Q: The target is a DUF4238 domain-containing protein from Flavobacterium, and the sequence may be one domain of it: MCTKRKHHYVWREYLRSWSCKEKIYSYIKSENKIVEPNLMGVAQQRFFYSLEEFSIEEELILNELVRQYSNSEASLKINLELLNIYTSYSRLKRLDKENTFETNSEKEIEKLAKILELVRTNLFEEFHSIIENYGKKVVKIKNFEDIQMFENDDDLFFTMIFLCSQFLRTKKMKTSLELVFNKSEFIIPKYTNILSLVFANSLAISLSQNENIKYIFYENETEIKFLTSDQPLMNLLINDKDENGKVKNFELYYPINPKVAIVIHFANQNLKYERIKIDTQKVTILNDFLFEYAEEFVFADNEEQLIKYKNRR
The binder is a 68-residue minibinder, two helices joined by a loop, and it starts as: MEEEEEEEEELDDLLKEVEKFIELLRKNNLFPFFGFGKGGWRQLLKFMTKVFKKLEKYLERKRKKKKK

Here is the predicted structure of the unmutated complex.
Amino acid sequence: MCTKRKHHYVWREYLRSWSCKEKIYSYIKSENKIVEPNLMGVAQQRFFYSLEEFSIEEELILNELVRQYSNSEASLKINLELLNIYTSYSRLKRLDKENTFETNSEKEIEKLAKILELVRTNLFEEFHSIIENYGKKVVKIKNFEDIQMFENDDDLFFTMIFLCSQFLRTKKMKTSLELVFNKSEFIIPKYTNILSLVFANSLAISLSQNENIKYIFYENETEIKFLTSDQPLMNLLINDKDENGKVKNFELYYPINPKVAIVIHFANQNLKYERIKIDTQKVTILNDFLFEYAEEFVFADNEEQLIKYKNRR
Amino acid sequence: MEEEEEEEEELDDLLKEVEKFIELLRKNNLFPFFGFGKGGWRQLLKFMTKVFKKLEKYLERKRKKKKK
Repeated sequence: MCTKRKHHYVWREYLRSWSCKEKIYSYIKSENKIVEPNLMGVAQQRFFYSLEEFSIEEELILNELVRQYSNSEASLKINLELLNIYTSYSRLKRLDKENTFETNSEKEIEKLAKILELVRTNLFEEFHSIIENYGKKVVKIKNFEDIQMFENDDDLFFTMIFLCSQFLRTKKMKTSLELVFNKSEFIIPKYTNILSLVFANSLAISLSQNENIKYIFYENETEIKFLTSDQPLMNLLINDKDENGKVKNFELYYPINPKVAIVIHFANQNLKYERIKIDTQKVTILNDFLFEYAEEFVFADNEEQLIKYKNRR
Repeated sequence: MEEEEEEEEELDDLLKEVEKFIELLRKNNLFPFFGFGKGGWRQLLKFMTKVFKKLEKYLERKRKKKKK
């Protein structure tokens, strides 16, 4: 049994809030189809976090993107350390290929191969599992009082790392990466794995250093429940761009369960936390946004809400 | 032979270091080693880089010996 199962615990428990009797209503965008699969099947979709080889040209492009996404000296330092981890494997593999030797003992060859495989897979998988484990506190939020966890600097920072690591999985960012690397979508996960963490580090550092970060806690007592998707974290201001095409600001929306969602935003106001009983119109607006940004799957706790989107095709 | 034994010991030490670090991460026992928050996060990243640099140095030494 692989220890990687524990990292899917957070994703499974997140989706469980939208399930009934271990089944979950799922809309499949590519097929325009509503299904009700077992939660375990849906939740066991796996990312294997392993290091992949980058060419020298790819490393140069990554360096430029790392600098572009690093918005302070503090974030740049951390992101360059992260880049080093990802590119070090490529250098090791190039050196290893140069060390094909008749003179190496069988023991040396075996030990080196074991070390390189551990580095490529197990070490890196456990590194990423730390990030995903911070999501455990987020999926347990049910009441306004629960978001007081953000008063703890460590909980806040690592929660932001967890949430923000999901950000680069949007279709828009994938399209941008296809243009930069001139590569097909089959190769995009190779780049999104590092860049999602680069963005998460930069944003988490910025959020932890900004006194104007405020939190909205939406309580949804309406008949229209929050949806979720395979891309649950959204910047609601993604289309508000400056003259250079850059996103001007962030309003990060995250549905926690069908009745509760949070927004993380910048506001010049006294209260760090705002509690709002959200109305049906606003819930519908948020669900429409989420539907548009979902990559493939949209989830709901009831079939009727998904039928509306199927019929719009 | 003495040189070969020294290199095998270095690989054994590197393997043990990697395995120990993987187990540390798996157990989530980072606090005594790296501290908390942003600072601990950066130290974790630096430690991972150090592991890779040791492996690179080993392979680079092997490459240079081959050329002689």
Nothing here has been measured in a lab: the structures are models, and each effect is called from a structure prediction model's interface score. Round one makes two substitutions in the binder's second helix, K38→Y and T49→R. What happens?

A: Together they are computed to be favorable, and the pair becomes the incumbent. K38 rests only on the target's F157. Y38 keeps that contact, adds A74, I78 and I205, and its side chain hydrogen-bonds to the backbone of A74. T49 hardly reaches the target, while R49 lies against N84. A likely reason is that tyrosine offers both an aromatic ring and a polar group to a patch that can use both, though R49 may contribute.

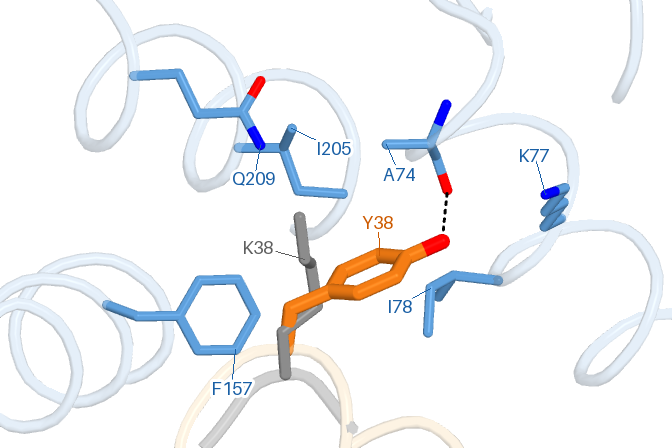
K38→Y beside target residues A74, K77, I78, F157, I205 and Q209, with the old side chain gray, the new one orange and the target blue. These views use one predicted model apiece and draw its polar contacts as dashes; the text counts only contacts that most of the models share.

Q: Next come L59→V and R63→K, near the far end of helix 2. How does the incumbent take them?

A: Predicted affinity is much lower, so both are dropped. L59 touches the target's L92, L95, D96 and L112, and its backbone hydrogen-bonds to N99. V59 keeps only L95 and L112. K63 still forms the salt bridge to E98 that R63 makes. The smaller valine probably fills this greasy site less well, but the two changes were made together, and the lost contacts may not account for so large a drop.

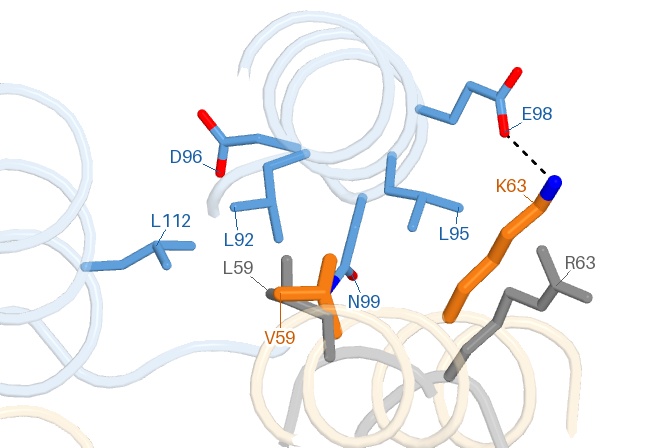
L59→V and R63→K near target residues L92, L95, D96, E98, N99 and L112.

Q: Another round puts D12→L in helix 1 together with Y38→I and L59→Q in helix 2. What is the verdict?

A: The trio is computed to be strongly unfavorable, and the incumbent stands. The model no longer places the binder confidently, so the new contacts can't be read. What is at stake is clearer: D12 has a salt bridge to the target's K111, Y38 has its contacts around A74, and L59 has its mostly greasy pocket. Each substitution removes a charge or polar group, or puts a polar one among greasy neighbors. Which of them does the damage is unknown.

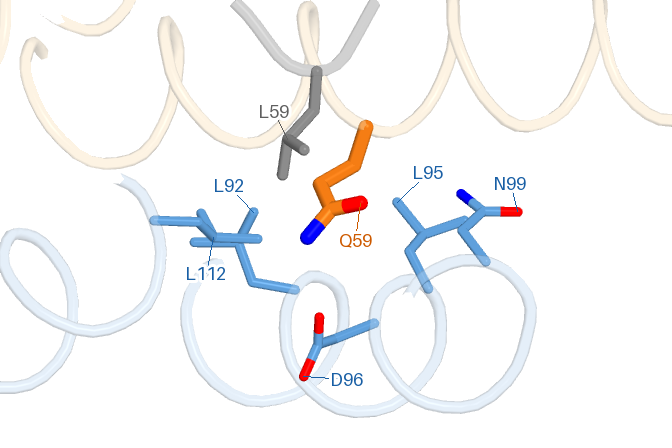
L59→Q beside target residues L92, L95, D96, N99 and L112.

Q: What about E4→A at the start of helix 1, F36→I in the loop and K46→R in helix 2?

A: Predicted affinity is essentially unchanged, and the incumbent is kept. E4 is only marginally in contact to begin with. F36 sits against the target's D154 and F158, and I36 just grazes D154. K46 rests on E81, which R46 scarcely meets. These contacts look peripheral, since weakening them together costs little in the model.

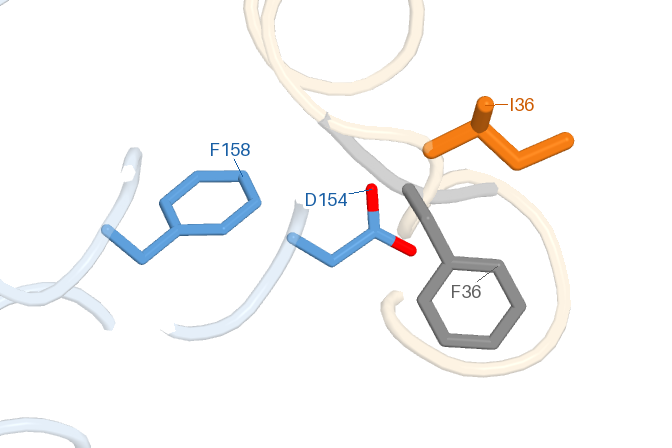
F36→I in the binder's loop, with target residues D154 and F158.

Q: Now L30→V at the end of helix 1, with W41→Y and F52→L in helix 2. Does trimming three greasy side chains hurt?

A: No, the set is computed to be favorable, and all three substitutions join the incumbent. Y41 keeps W41's contacts with the target's I78, F127, I131, F157 and I161 and its hydrogen bond to N201, and it also packs against Y134 and N201. L52 holds I85, S88, V119 and L123 but gives up L51, Y89 and L92. V30 loses a contact that was already faint. Perhaps the smaller tyrosine suits this mixed pocket better, but no round separates the three.

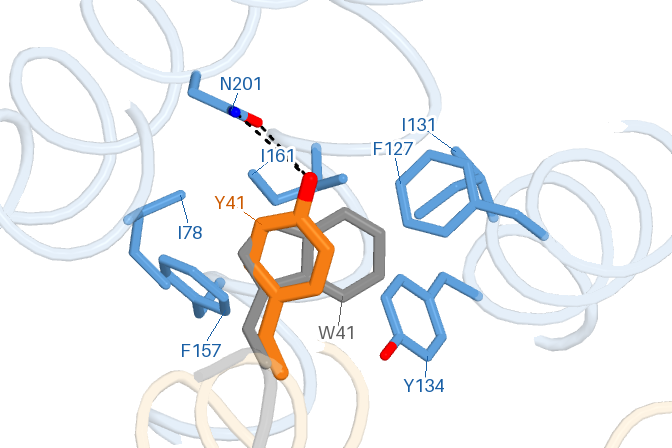
W41→Y among target residues I78, F127, I131, Y134, F157, I161 and N201.

Q: The following round combines I22→L in helix 1, F36→G in the loop and R61→K in helix 2. Any effect?

A: Almost none is predicted, so the incumbent carries on as it was. I22 packs on the target's L118 and N122, and L22 adds M1 and L123. G36 has only a trace of F36's contact with D154 and F158. Residue 61 doesn't touch the target in either form. Swapping one greasy side chain for another of the same size plausibly changes little at position 22.

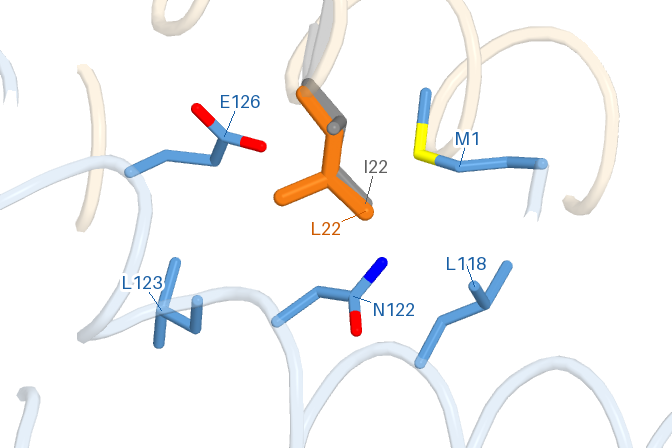
I22→L near target residues M1, L118, N122, L123 and E126.

Q: D12→Y in helix 1 is then tried with Y41→Q and M48→F in helix 2. How does that fare?

A: Predicted affinity is far lower, and none of the three is kept. Confidence in the binder's placement is lost again, so there are no new contacts to compare. The incumbent has D12 paired with the target's K111, Y41 in its largely greasy pocket, and M48 against I85, L123, F124 and F127. Tyrosine can't supply aspartate's negative charge, and glutamine has no aromatic ring. Either could matter, but the blame can't be divided.

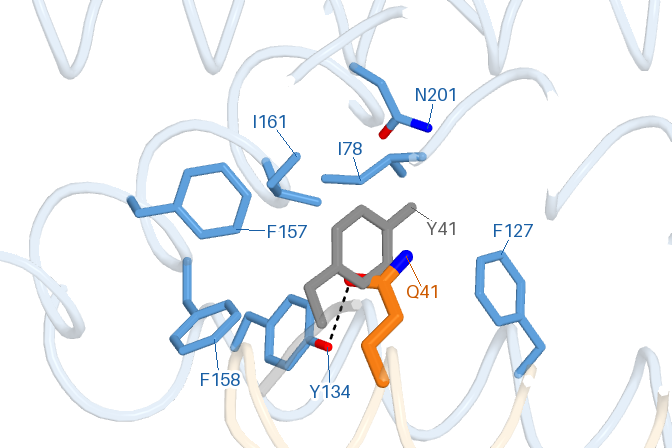
Y41→Q beside target residues I78, F127, Y134, F157, F158, I161 and N201.

Q: Round eight changes charge at three places: L15→E in helix 1, and R42→L and R63→I in helix 2. Better or worse?

A: The combination is computed to be favorable, and it becomes the new incumbent. E15 forms salt bridges with the target's K111 and K114 and still touches I115. R42 sits near K77, a like charge; L42 packs on K77, I78 and E81. I63 gives up the salt bridge to E98 and a backbone hydrogen bond to N99, but lies against L95, E98, N99 and F101. Better charge matching is a reasonable explanation at 15 and 42, though their separate shares are unknown.

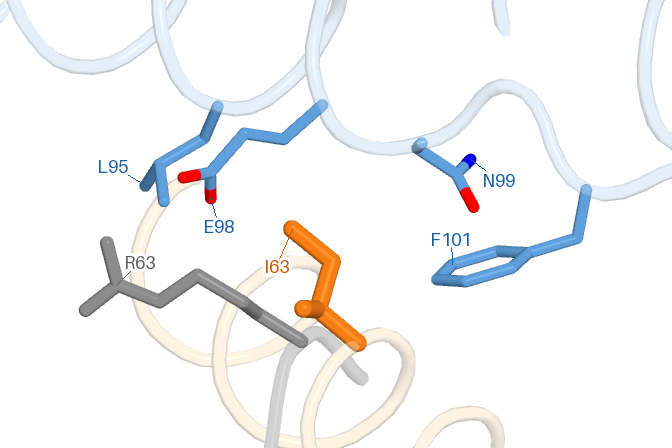
R63→I with target residues L95, E98, N99 and F101.

Q: What do F36→I in the loop and L55→V in helix 2 do to this version?

A: Very little: predicted affinity is about level, and the incumbent doesn't change. I36 keeps F36's contact with the target's D154 and adds F158. V55 touches the same two residues as L55, L92 and I115. Unlike position 59, position 55 seems to have room for a slightly smaller greasy side chain.

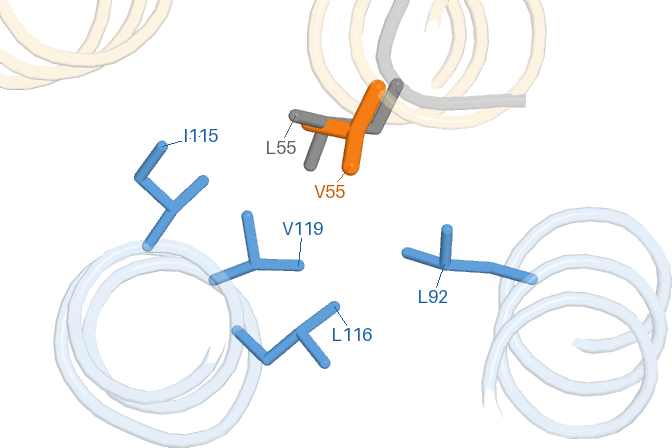
L55→V beside target residues L92, I115, L116 and V119.

Q: F36→H and Y38→W come next, one in the loop and one early in helix 2. What do they change?

A: On balance nothing, by the prediction, and the incumbent remains. H36 adds a hydrogen bond to the target's D154. W38 loses Y38's hydrogen bond to the backbone of A74 but still packs on A74, I78 and F157, and picks up K77. Aromatic bulk may therefore matter more at position 38 than that hydrogen bond, unless H36 is offsetting its loss.

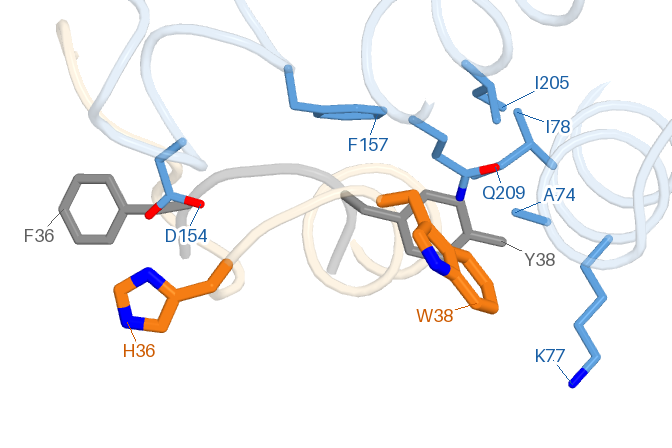
Y38→W and F36→H near target residues A74, K77, I78, D154, F157, I205 and Q209.

Q: Suppose helix 1 takes two larger residues, L11→F and L25→F, and helix 2 takes K66→L. Does the extra bulk help?

A: It doesn't: the set is computed to be unfavorable, and the incumbent is retained. F11 swaps the target's E108 for L112 and I115 while keeping K111. F25 touches the same E126 and I130 as L25. K66 packs on F101 and hydrogen-bonds to T103, whereas L66 merely packs on T103. Leucine can't make those hydrogen bonds, which may be part of the cost, but F11 and F25 aren't cleared.

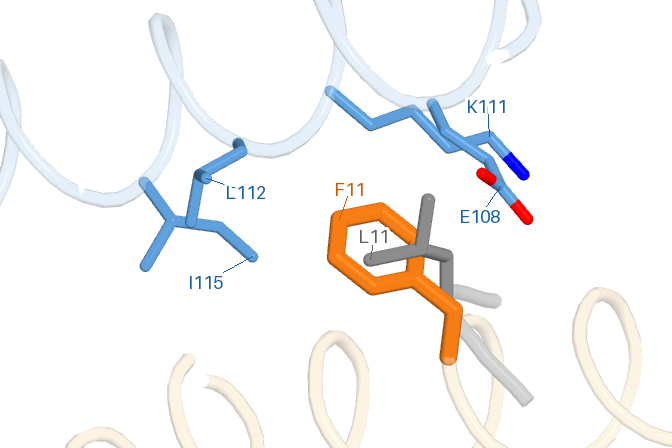
L11→F near target residues E108, K111, L112 and I115.

Q: A gentler helix 1 set follows, L11→I and R26→K, with F36→G in the loop. What then?

A: Predicted affinity is about the same, so the incumbent holds. I11 keeps the target's E108 and K111 and adds L112 and I115. K26 still lies on E126, though without R26's salt bridge. G36 nearly lets go of D154. Isoleucine is as greasy as leucine and the same size, which fits the flat result.

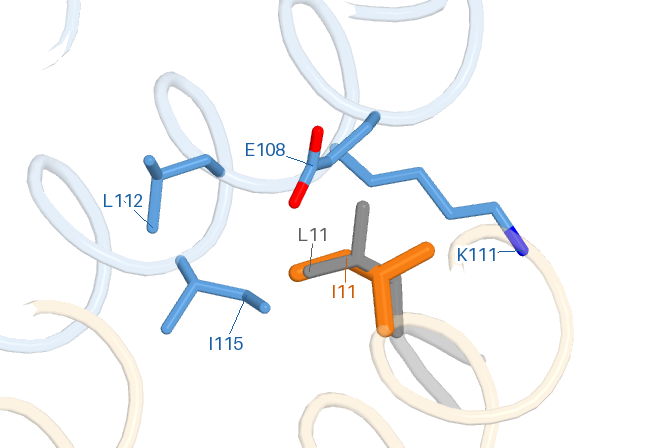
L11→I beside target residues E108, K111, L112 and I115.

Q: Three greasy positions now turn polar or charged: L25→N in helix 1, and L42→R and L52→K in helix 2. Can the interface absorb that?

A: Not in the model, where the trio is strongly unfavorable and is rejected. N25 gains a hydrogen bond to the target's E126 and keeps I130. R42 is back beside K77, with its like charge, and loses E81. K52 gives up Y89 and L123 and hydrogen-bonds to the backbone of I85. Placing charge on greasy surface is the probable problem, shared among the three in unknown parts.

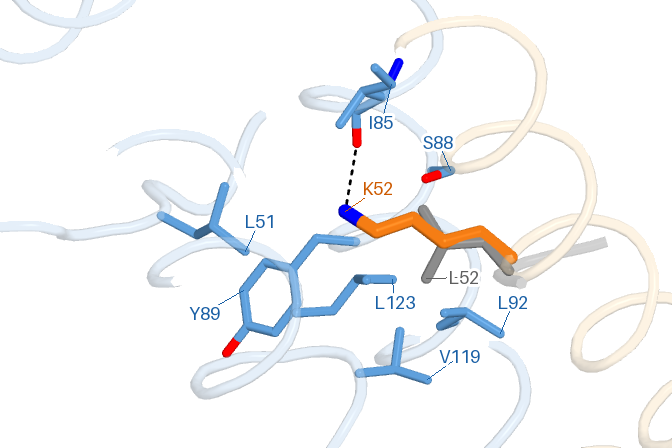
L52→K among target residues L51, I85, S88, Y89, L92, V119 and L123.

Q: E2→K, L11→I and F21→L all fall in helix 1. Do they move anything?

A: Barely: the computed effect is neutral, and the incumbent is unaltered. Residue 2 is clear of the target either way. I11 again keeps E108 and K111 and adds I115. F21 has no lasting contact, while L21 reaches the target's L123. One more greasy contact at the rim doesn't visibly help.

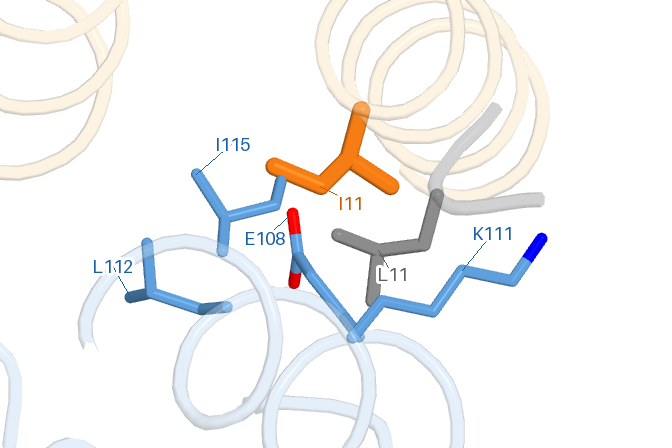
L11→I with target residues E108, K111, L112 and I115.

Q: And L44→P with L52→V, both in the middle of helix 2?

A: Predicted affinity is lower, and neither is adopted. P44 keeps the target's F127 but loses I130. V52 loses I85, Y89 and L123, holding S88 and adding L92. Proline tends to disrupt a helix and valine is smaller than leucine, so either could be responsible.

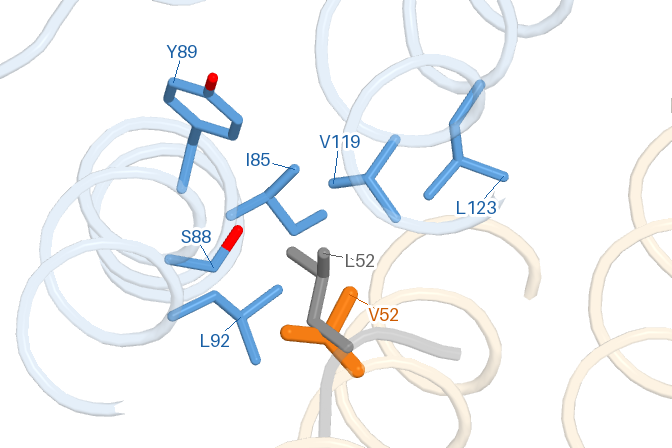
L52→V beside target residues I85, S88, Y89, L92, V119 and L123.

Q: Which design is the best overall, then?

A: It is the incumbent from round eight, carrying K38→Y, T49→R, L30→V, W41→Y, F52→L, L15→E, R42→L and R63→I. Its predicted affinity is far higher than the starting design's. Its sequence is: MEEEEEEEEELDDLEKEVEKFIELLRKNNVFPFFGFGYGGYLQLLKFMRKVLKKLEKYLERKIKKKKK

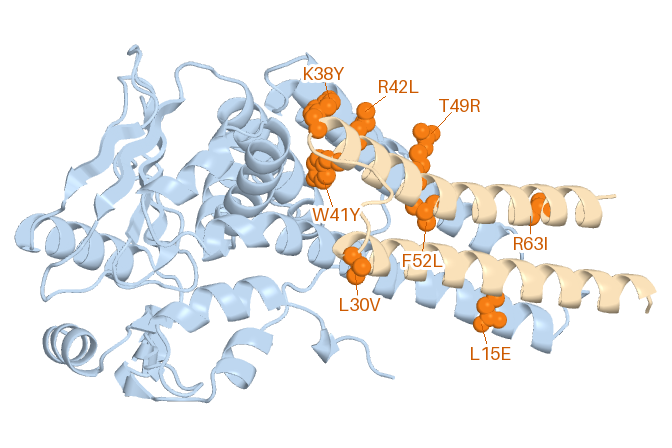
The whole final complex, target pale blue and binder pale orange, with side chains that differ from the start shown as orange spheres.

Q: What does this target want from a binder?

A: The predictions favor a second helix with a greasy face. Position 38 wants an aromatic, tyrosine or tryptophan, against A74, I78 and F157. Tyrosine suits 41, where it packs among greasy residues and bonds to N201. Leucine is the best choice seen at 42, 52 and 59, and valine is a doubtful stand-in at 52 and 59, though it is tolerated at 55. Isoleucine at 63 belongs to a favorable set.

The first helix should bring negative charge to the target's lysines: D12 faces K111, and E15 faces K111 and K114. Position 11 accepts leucine or isoleucine.

What to avoid is polar or charged side chains in the greasy stretch, positive charge beside K77, and proline within helix 2. These cautions come from substitutions made in groups, so each is a likely lesson, not an isolated one. The loop position 36 matters little: isoleucine, glycine and histidine all appear in rounds with no clear change.